User: The target is a Planctomycetota holo-[acyl-carrier-protein] synthase: MSEIIGVGAEITECLRVARMIDRYGEQFVDRVFTKEEVRFCRDRKFPSRHFAAHWAAKQAVLRALGLSWGRGINWRDMEIRSNGSGGWTVALRGAVRDHVEQIGATRILVAMAHCRTYATGYATALGARSNDD
The starting design is a nanobody, numbered sequentially rather than by an antibody scheme: QVQLVESGGALVQPGGSLRLSCAASGFDIRLSIMRWYRQAPGKEREWVAGMMFFMDMISYEDSVKGRFTISRDDARNTVYLQMNSLKPEDTAVYYCNVWDKRQYWGQGTQVTVSS

The two are predicted to dock like this:
């Protein structure tokens, strides 16, 4: 049985993310999101809501891992991916992946949702606890 | 040509205050994630504080929280670290760092807190 290492949640106003996209355009978008995430979000009817959801999901992942975005985290080192069945996964690289390996996390569960006004992200980091088994 | 130049490091007594500056050129700090790190003699470089300007977010390492304050002057393209209630364990070379397609580091500024 897997052990929960951490849980994270985030809520973000869609308008805040939309304003950042309007004001900074590709400079903001390319800093935070991978090319695949941008393609996915821009293919949606309301792209800014999906960008906000991806942002919230990435923040939730960091919280579940006990990381601060300020500890040399490159946001593009987290890639939120659709699994094709309405669910989500996250691919990790760089410093975030190194941290995951250090804390013994073997799986990260991700969920996200949005409405017109808000987007949310949830993450659970799972691993095995050797001393409590 | 991205450059970061730290200044303001000095020798101070415990309980004293210093303000460090990181002057940036070659990029716009408003679109950046700016961070402060420090490295004490014989130790690994450790993160101290970070600012993500475009989302108006600031984060601090637990041991400096409440004592250190990061701020900015957009017109001067400069980030500051106000350090209050300084302790001997704050003694280190302080570096600013930016991620803008790659990492850039300043040369560092020495802070020494000595009783």
């Amino acid at each position: 049985m897997s052990e929960i290492i951490g849980v994270g949640a985030e809520i973000t106003e869609c308008l805040r993310v939309a304003r950042m996209i309007d004001r900074y355009g590709e400079q903001f978008v390319d800093r935070v999101f991978t090319k695949e995430e941008v393609r996915f979000c821009r293919d949606r009817k309301f792209p800014s809501r999906h960008f906000a959801a991806h942002w919230a999901a990435k923040q939730a992942v960091l919280r579940a891992l006990g990381l601060s975005w300020g500890r040399g985290i490159n946001w593009r080192d987290m890639e939120i991916r659709s699994n094709g069945s309405g669910g989500w996964t996250v691919a990790l690289r760089g410093a975030v992946r190194d941290h995951v390996e250090q804390i013994g996390a073997t799986r990260i569960l991700v969920a996200m949702a949005h409405c017109r006004t808000y987007a949310t992200g949830y993450a659970t980091a799972l691993g095995a606890r050797s001393n409590d088994d | 040509q991205v450059q970061l130049v730290e200044s303001g490091g000095a020798l101070v007594q415990p309980g004293g205050s210093l303000r460090l500056s990181c002057a940036a050129s070659g990029f716009d700090i408003r679109l950046s994630i700016m961070r402060w790190y420090r490295q004490a003699p014989g130790k690994e470089r450790e993160w101290v504080a970070g600012m993500m300007f475009f989302m108006d977010m600031i984060s601090y390492e637990d041991s400096v929280k409440g004592r250190f304050t990061i701020s900015r002057d957009d017109a001067r393209n400069t980030v500051y670290l106000q350090m209050n209630s300084l302790k001997p364990e704050d003694t280190a070379v302080y570096y600013c760092n930016v991620w803008d397609k790659r990492q850039y580091w300043g040369q560092g500024t020495q802070v020494t807190v000595s009783s």
How does it sit?

Reply: The structures and changes in binding described here are all predicted, not measured. The binder's CDR2 residues M52, F54 and M55 cover a largely hydrophobic patch that includes target M20, F28, V32, W55 and W75. Binder I33, R35, W47, M57, S59 and W99 line the target loop from W69 to N74. Binder L31 rests against target Y24 and Q27, and binder D100 forms a salt bridge with target R31.

User: With I33L/M55F, does the binder become less sticky?

Reply: Yes, it is predicted to be less sticky. Binder I33 originally touches target W69, and binder M55 lies against target R16, F28 and W55. The variant has no reliable pose, so neither substitution can be singled out.

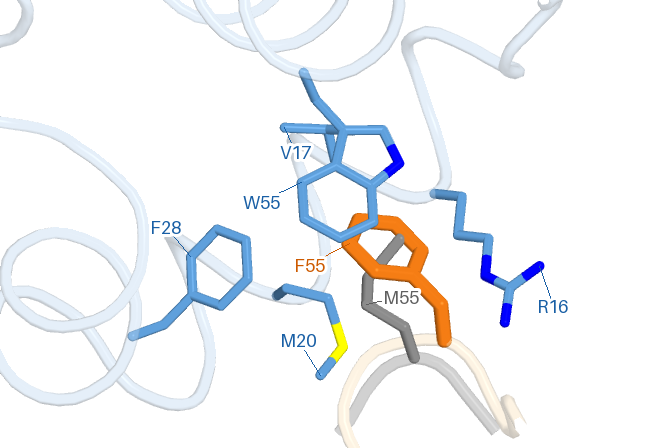
Binder M55F near target R16, F28 and W55, with the old side chain gray, the new one orange and target residues blue. Dashes in these pictures mark polar contacts in a single prediction; the description keeps to bonds found in a majority of the models.

User: Does W99Q tighten or loosen the complex?

Reply: Neither; modelled binding is about unchanged. The tryptophan leans on target N74, whereas glutamine only grazes I73 and N74. Binder R35 gains a hydrogen bond to target W69's backbone, which may compensate. The starting design remains the working design.

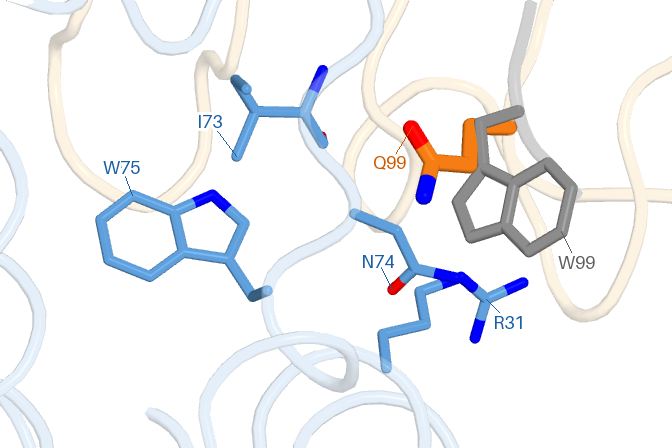
Binder W99Q near target I73 and N74.

User: Would L31F/G50L lose grip on the target?

Reply: Yes, its grip is expected to loosen. Binder L31 meets target Y24 and Q27 and hydrogen-bonds through its backbone to target R31, while binder G50 just brushes target W69. Both replacements add bulk, but the pose is too uncertain to show crowding.

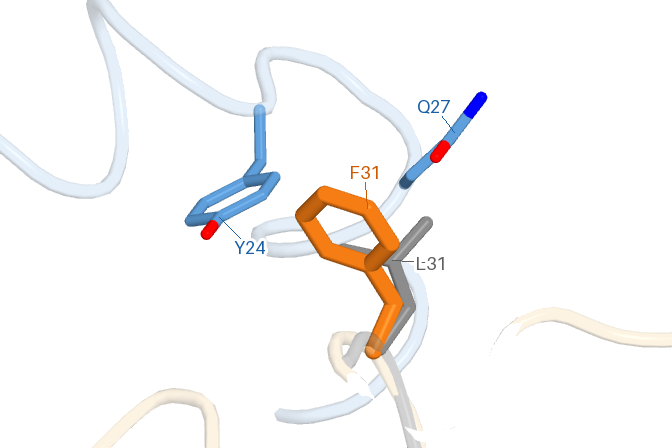
Binder L31F, overlaid on the earlier pose, near target Y24 and Q27.

User: After L31Y/F54W, does binding go down?

Reply: Yes, predicted binding falls. Binder F54 starts among target M20, F28, R31 and V32, next to the site of binder L31. Two larger side chains may overfill this area, though no dependable pose confirms it.

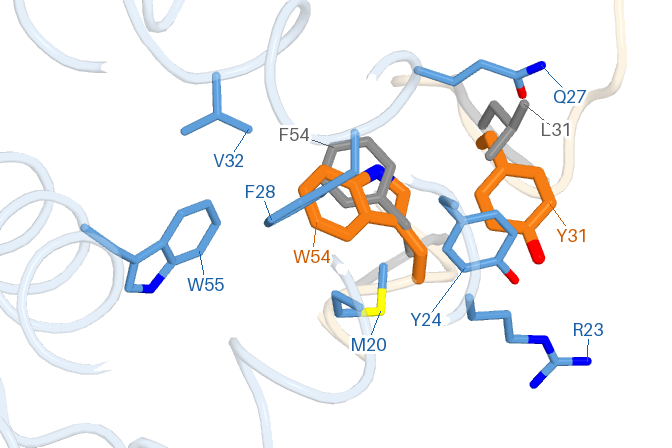
Binder L31Y/F54W, overlaid on the earlier pose, near target M20, Y24, Q27 and F28.

User: Does L31W/G50L damage the interface?

Reply: Yes, binding likely suffers in the model, and the placement is again uncertain. Tryptophan may be too large beside target Y24 and Q27, but this trial shares G50L with an earlier one, so either position could be responsible.

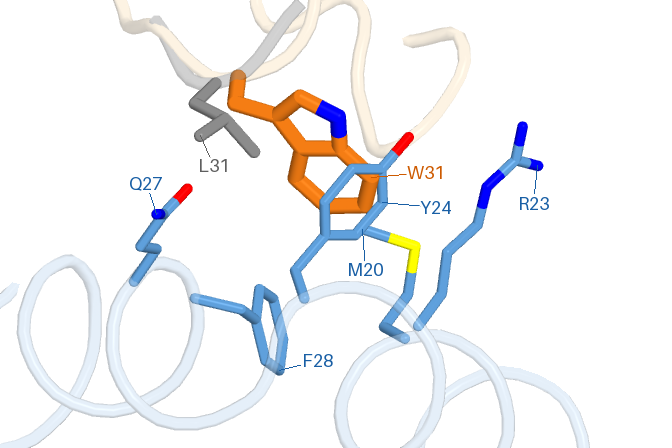
Binder L31W, overlaid on the earlier pose, near target Y24 and Q27.

User: Is L31K/G50V less sticky?

Reply: Yes, less sticky by prediction, with no convincing pose. Lysine brings positive charge near target R23 and R31, and valine adds a branched side chain beside target W69. Either could be unfavorable.

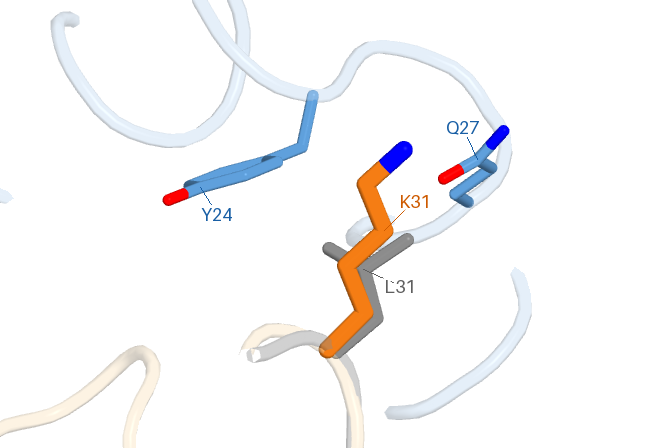
Binder L31K, overlaid on the earlier pose, near target Y24 and Q27.

User: Does D100L tighten or loosen the complex?

Reply: It loosens the modelled complex. Leucine cannot keep the aspartate's salt bridge to target R31, which may matter in this design, although the variant's own contacts are unresolved.

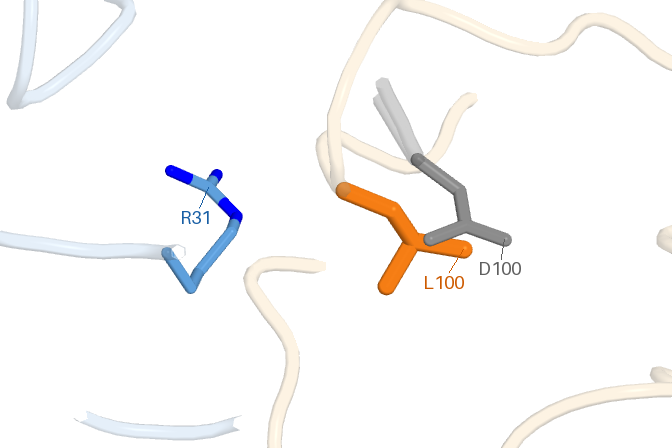
Binder D100L near target R31.

User: Would L31V lose grip?

Reply: No, its predicted grip stays about the same. The shorter valine preserves the contacts with target Y24 and Q27 and the backbone hydrogen bond to target R31. The working design is still the starting one.

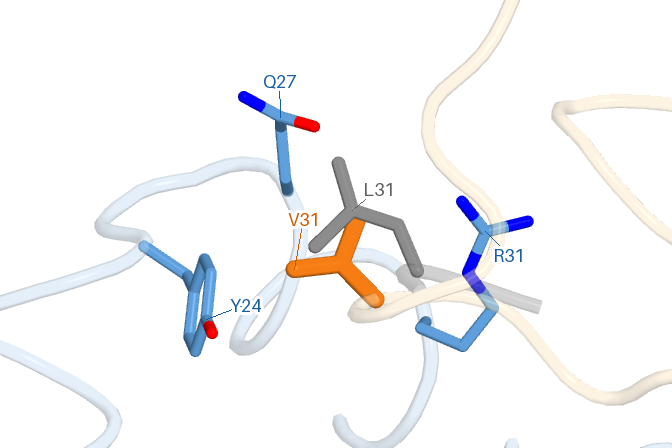
Binder L31V near target Y24, Q27 and R31.

User: After L31V/D100L, does binding go down?

Reply: No, predicted binding goes up, and this becomes the working design. Binder V31 retains the leucine's contacts, while binder L100 trades the salt bridge for packing against target R31, whose side chain has a nonpolar stretch. Neither substitution helps alone, so the benefit appears to depend on the pair; the contacts do not show why.

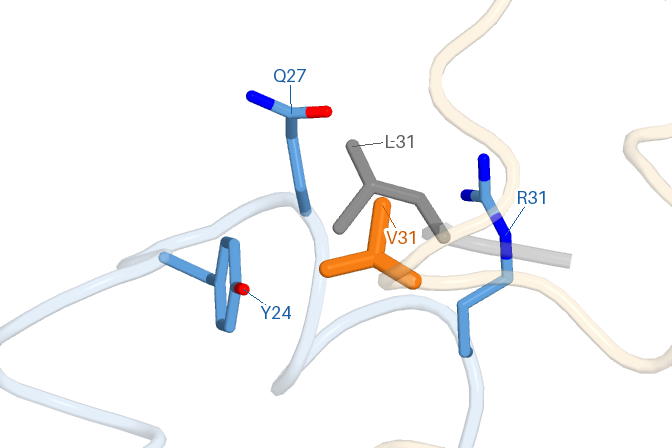
Binder L31V near target Y24, Q27 and R31.

User: Does F54M/W99Q damage the interface?

Reply: No, it likely benefits binding in the model, and both substitutions carry forward. Binder position 54 shifts from target M20, F28 and V32 to Y24, F28 and R31, perhaps because methionine is more flexible. Binder Q99 exchanges packing on target N74 for a backbone hydrogen bond to target R31, and binder M52 loses target W75. W99Q was neutral only in a different background, so the credit cannot be divided.

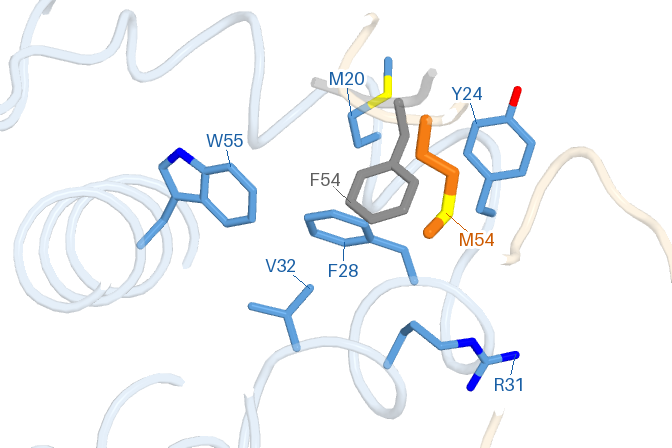
Binder F54M near target M20, Y24, F28, R31 and V32.

User: With M52F, is the binder less sticky?

Reply: No, it is predicted to be stickier, and F52 joins the working design. Methionine reaches target W55 and W69; phenylalanine keeps both and adds V32 and W75. Its flat ring plausibly fills this tryptophan-lined pocket more completely.

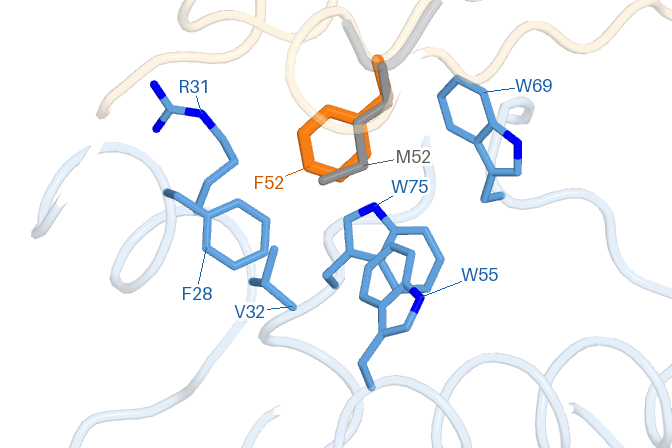
Binder M52F near target V32, W55, W69 and W75.

User: Does G50D tighten or loosen the complex?

Reply: It tightens the computed complex and is kept. Where glycine hardly reaches target W69, aspartate sits against W69 and G70 and hydrogen-bonds to the backbone of R71 and G72. Binder R35 and W47 give up hydrogen bonds to that loop's backbone, while R35 gains one to target N74. A carboxylate suits exposed backbone NH groups, offering bonds that the leucine and valine side chains tried here cannot make.

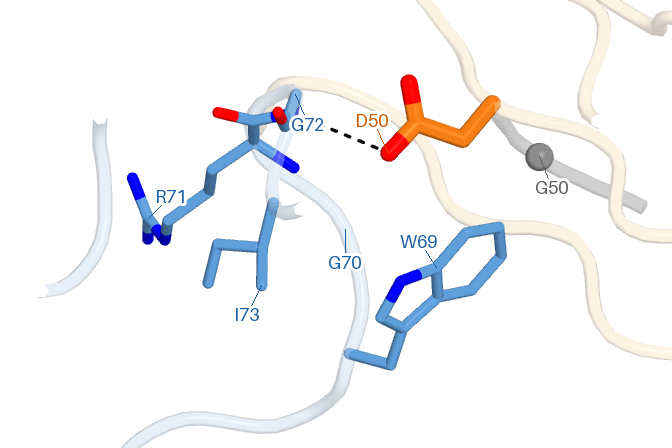
Binder G50D near target W69, G70, R71 and G72.

User: Would M57F lose grip?

Reply: Yes, its predicted grip loosens sharply, so M57 stays. Methionine touches target W55, W69 and W75, whereas phenylalanine misses W75. A rigid ring may be unable to follow the same path, though that loss hardly explains so large a drop.

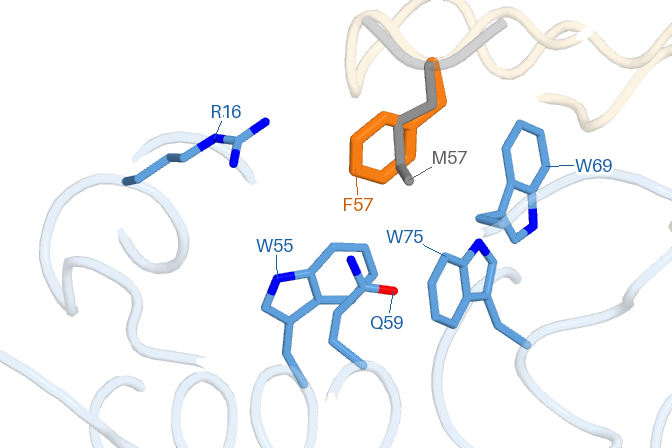
Binder M57F near target W55, W69 and W75.

User: After S32A, does binding go down?

Reply: No, it stays about level in the prediction, and the working design is unchanged. Serine and alanine both merely skim target R31, suggesting the hydroxyl contributes little. Binder F52 loses a contact with target F28 at no evident cost.

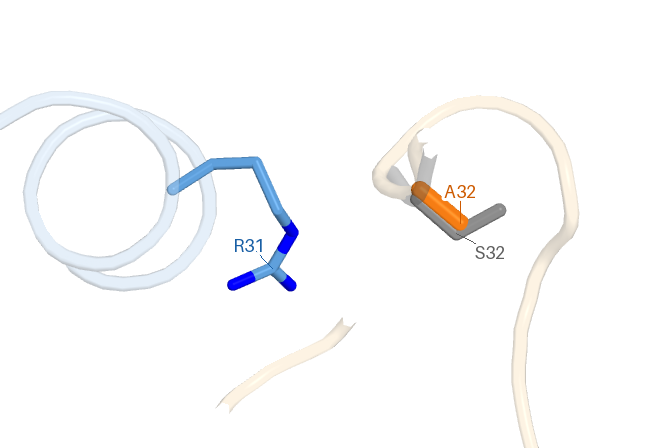
Binder S32A near target R31.

User: Does S32A/M34V damage the interface?

Reply: No, modelled binding benefits, and both enter the working design. Binder A32 still only skims target R31, neither residue at binder position 34 steadily touches the target, and binder M55 loses target M20. Since S32A alone is neutral, M34V seems to matter, by itself or with A32. The contacts give no reason, but it might adjust CDR1 from within.

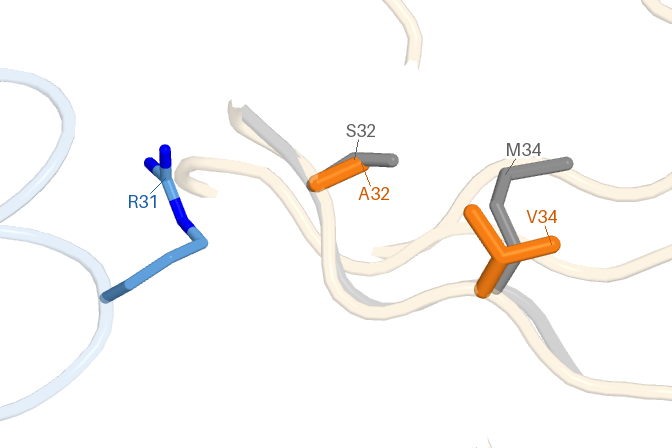
Binder S32A/M34V with target R31.

User: Is R35Y/L100E less sticky?

Reply: Yes, it is predicted to be far less sticky, and neither substitution is kept. Binder Y35 preserves the contact with target G72 and the hydrogen bond to I73's backbone, but loses arginine's bond to N74. Binder E100 forms a salt bridge with target R31 in place of leucine's packing and backbone hydrogen bond. Binder M55 also loses its hydrogen bond to target R16, and binder M57 loses target W75. Either substitution could drive the decline.

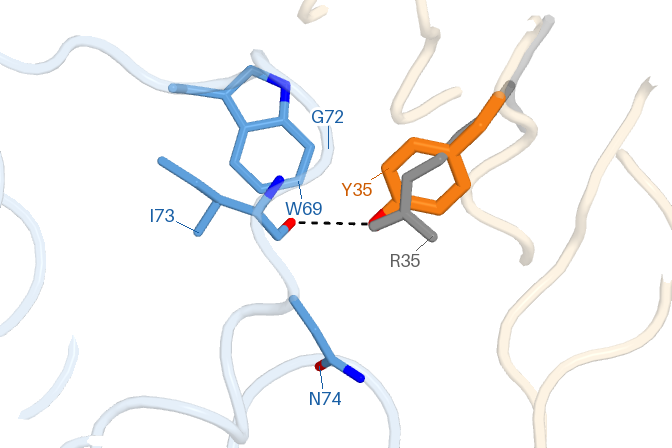
Binder R35Y near target G72, I73 and N74.

User: Which design is best overall?

Reply: The one carrying L31V/S32A/M34V/G50D/M52F/F54M/W99Q/D100L, which has a confidently modelled interface and is predicted to bind far better than the start: QVQLVESGGALVQPGGSLRLSCAASGFDIRVAIVRWYRQAPGKEREWVADMFFMMDMISYEDSVKGRFTISRDDARNTVYLQMNSLKPEDTAVYYCNVQLKRQYWGQGTQVTVSS

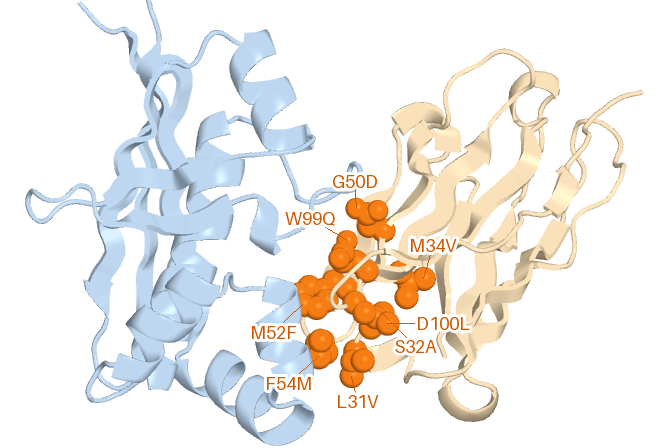
The whole final complex, with the target pale blue, the binder pale orange and side chains that differ from the start as orange spheres.

User: What does this target want from a binder?

Reply: The predictions favor a hydrophobic CDR2 with an aromatic ring at binder position 52, against target F28, V32, W55, W69 and W75, and flexible methionines at 54, 55 and 57. The target loop calls for polar partners: binder D50 for the backbone of R71 and G72, and binder R35 and Q99 for N74. Around target Y24, Q27 and R31, they favor compact valine at binder position 31 paired with leucine at 100, supported by A32 and V34. Binder K101 adds a salt bridge to target D30, though it is never varied.

The clearest things to avoid are phenylalanine at binder position 57, L100 without V31, and the R35Y/L100E pair. Aromatics or lysine at 31, leucine or valine at 50, tryptophan at 54 and I33L/M55F are also disfavored, but that evidence comes only from paired substitutions with uncertain poses.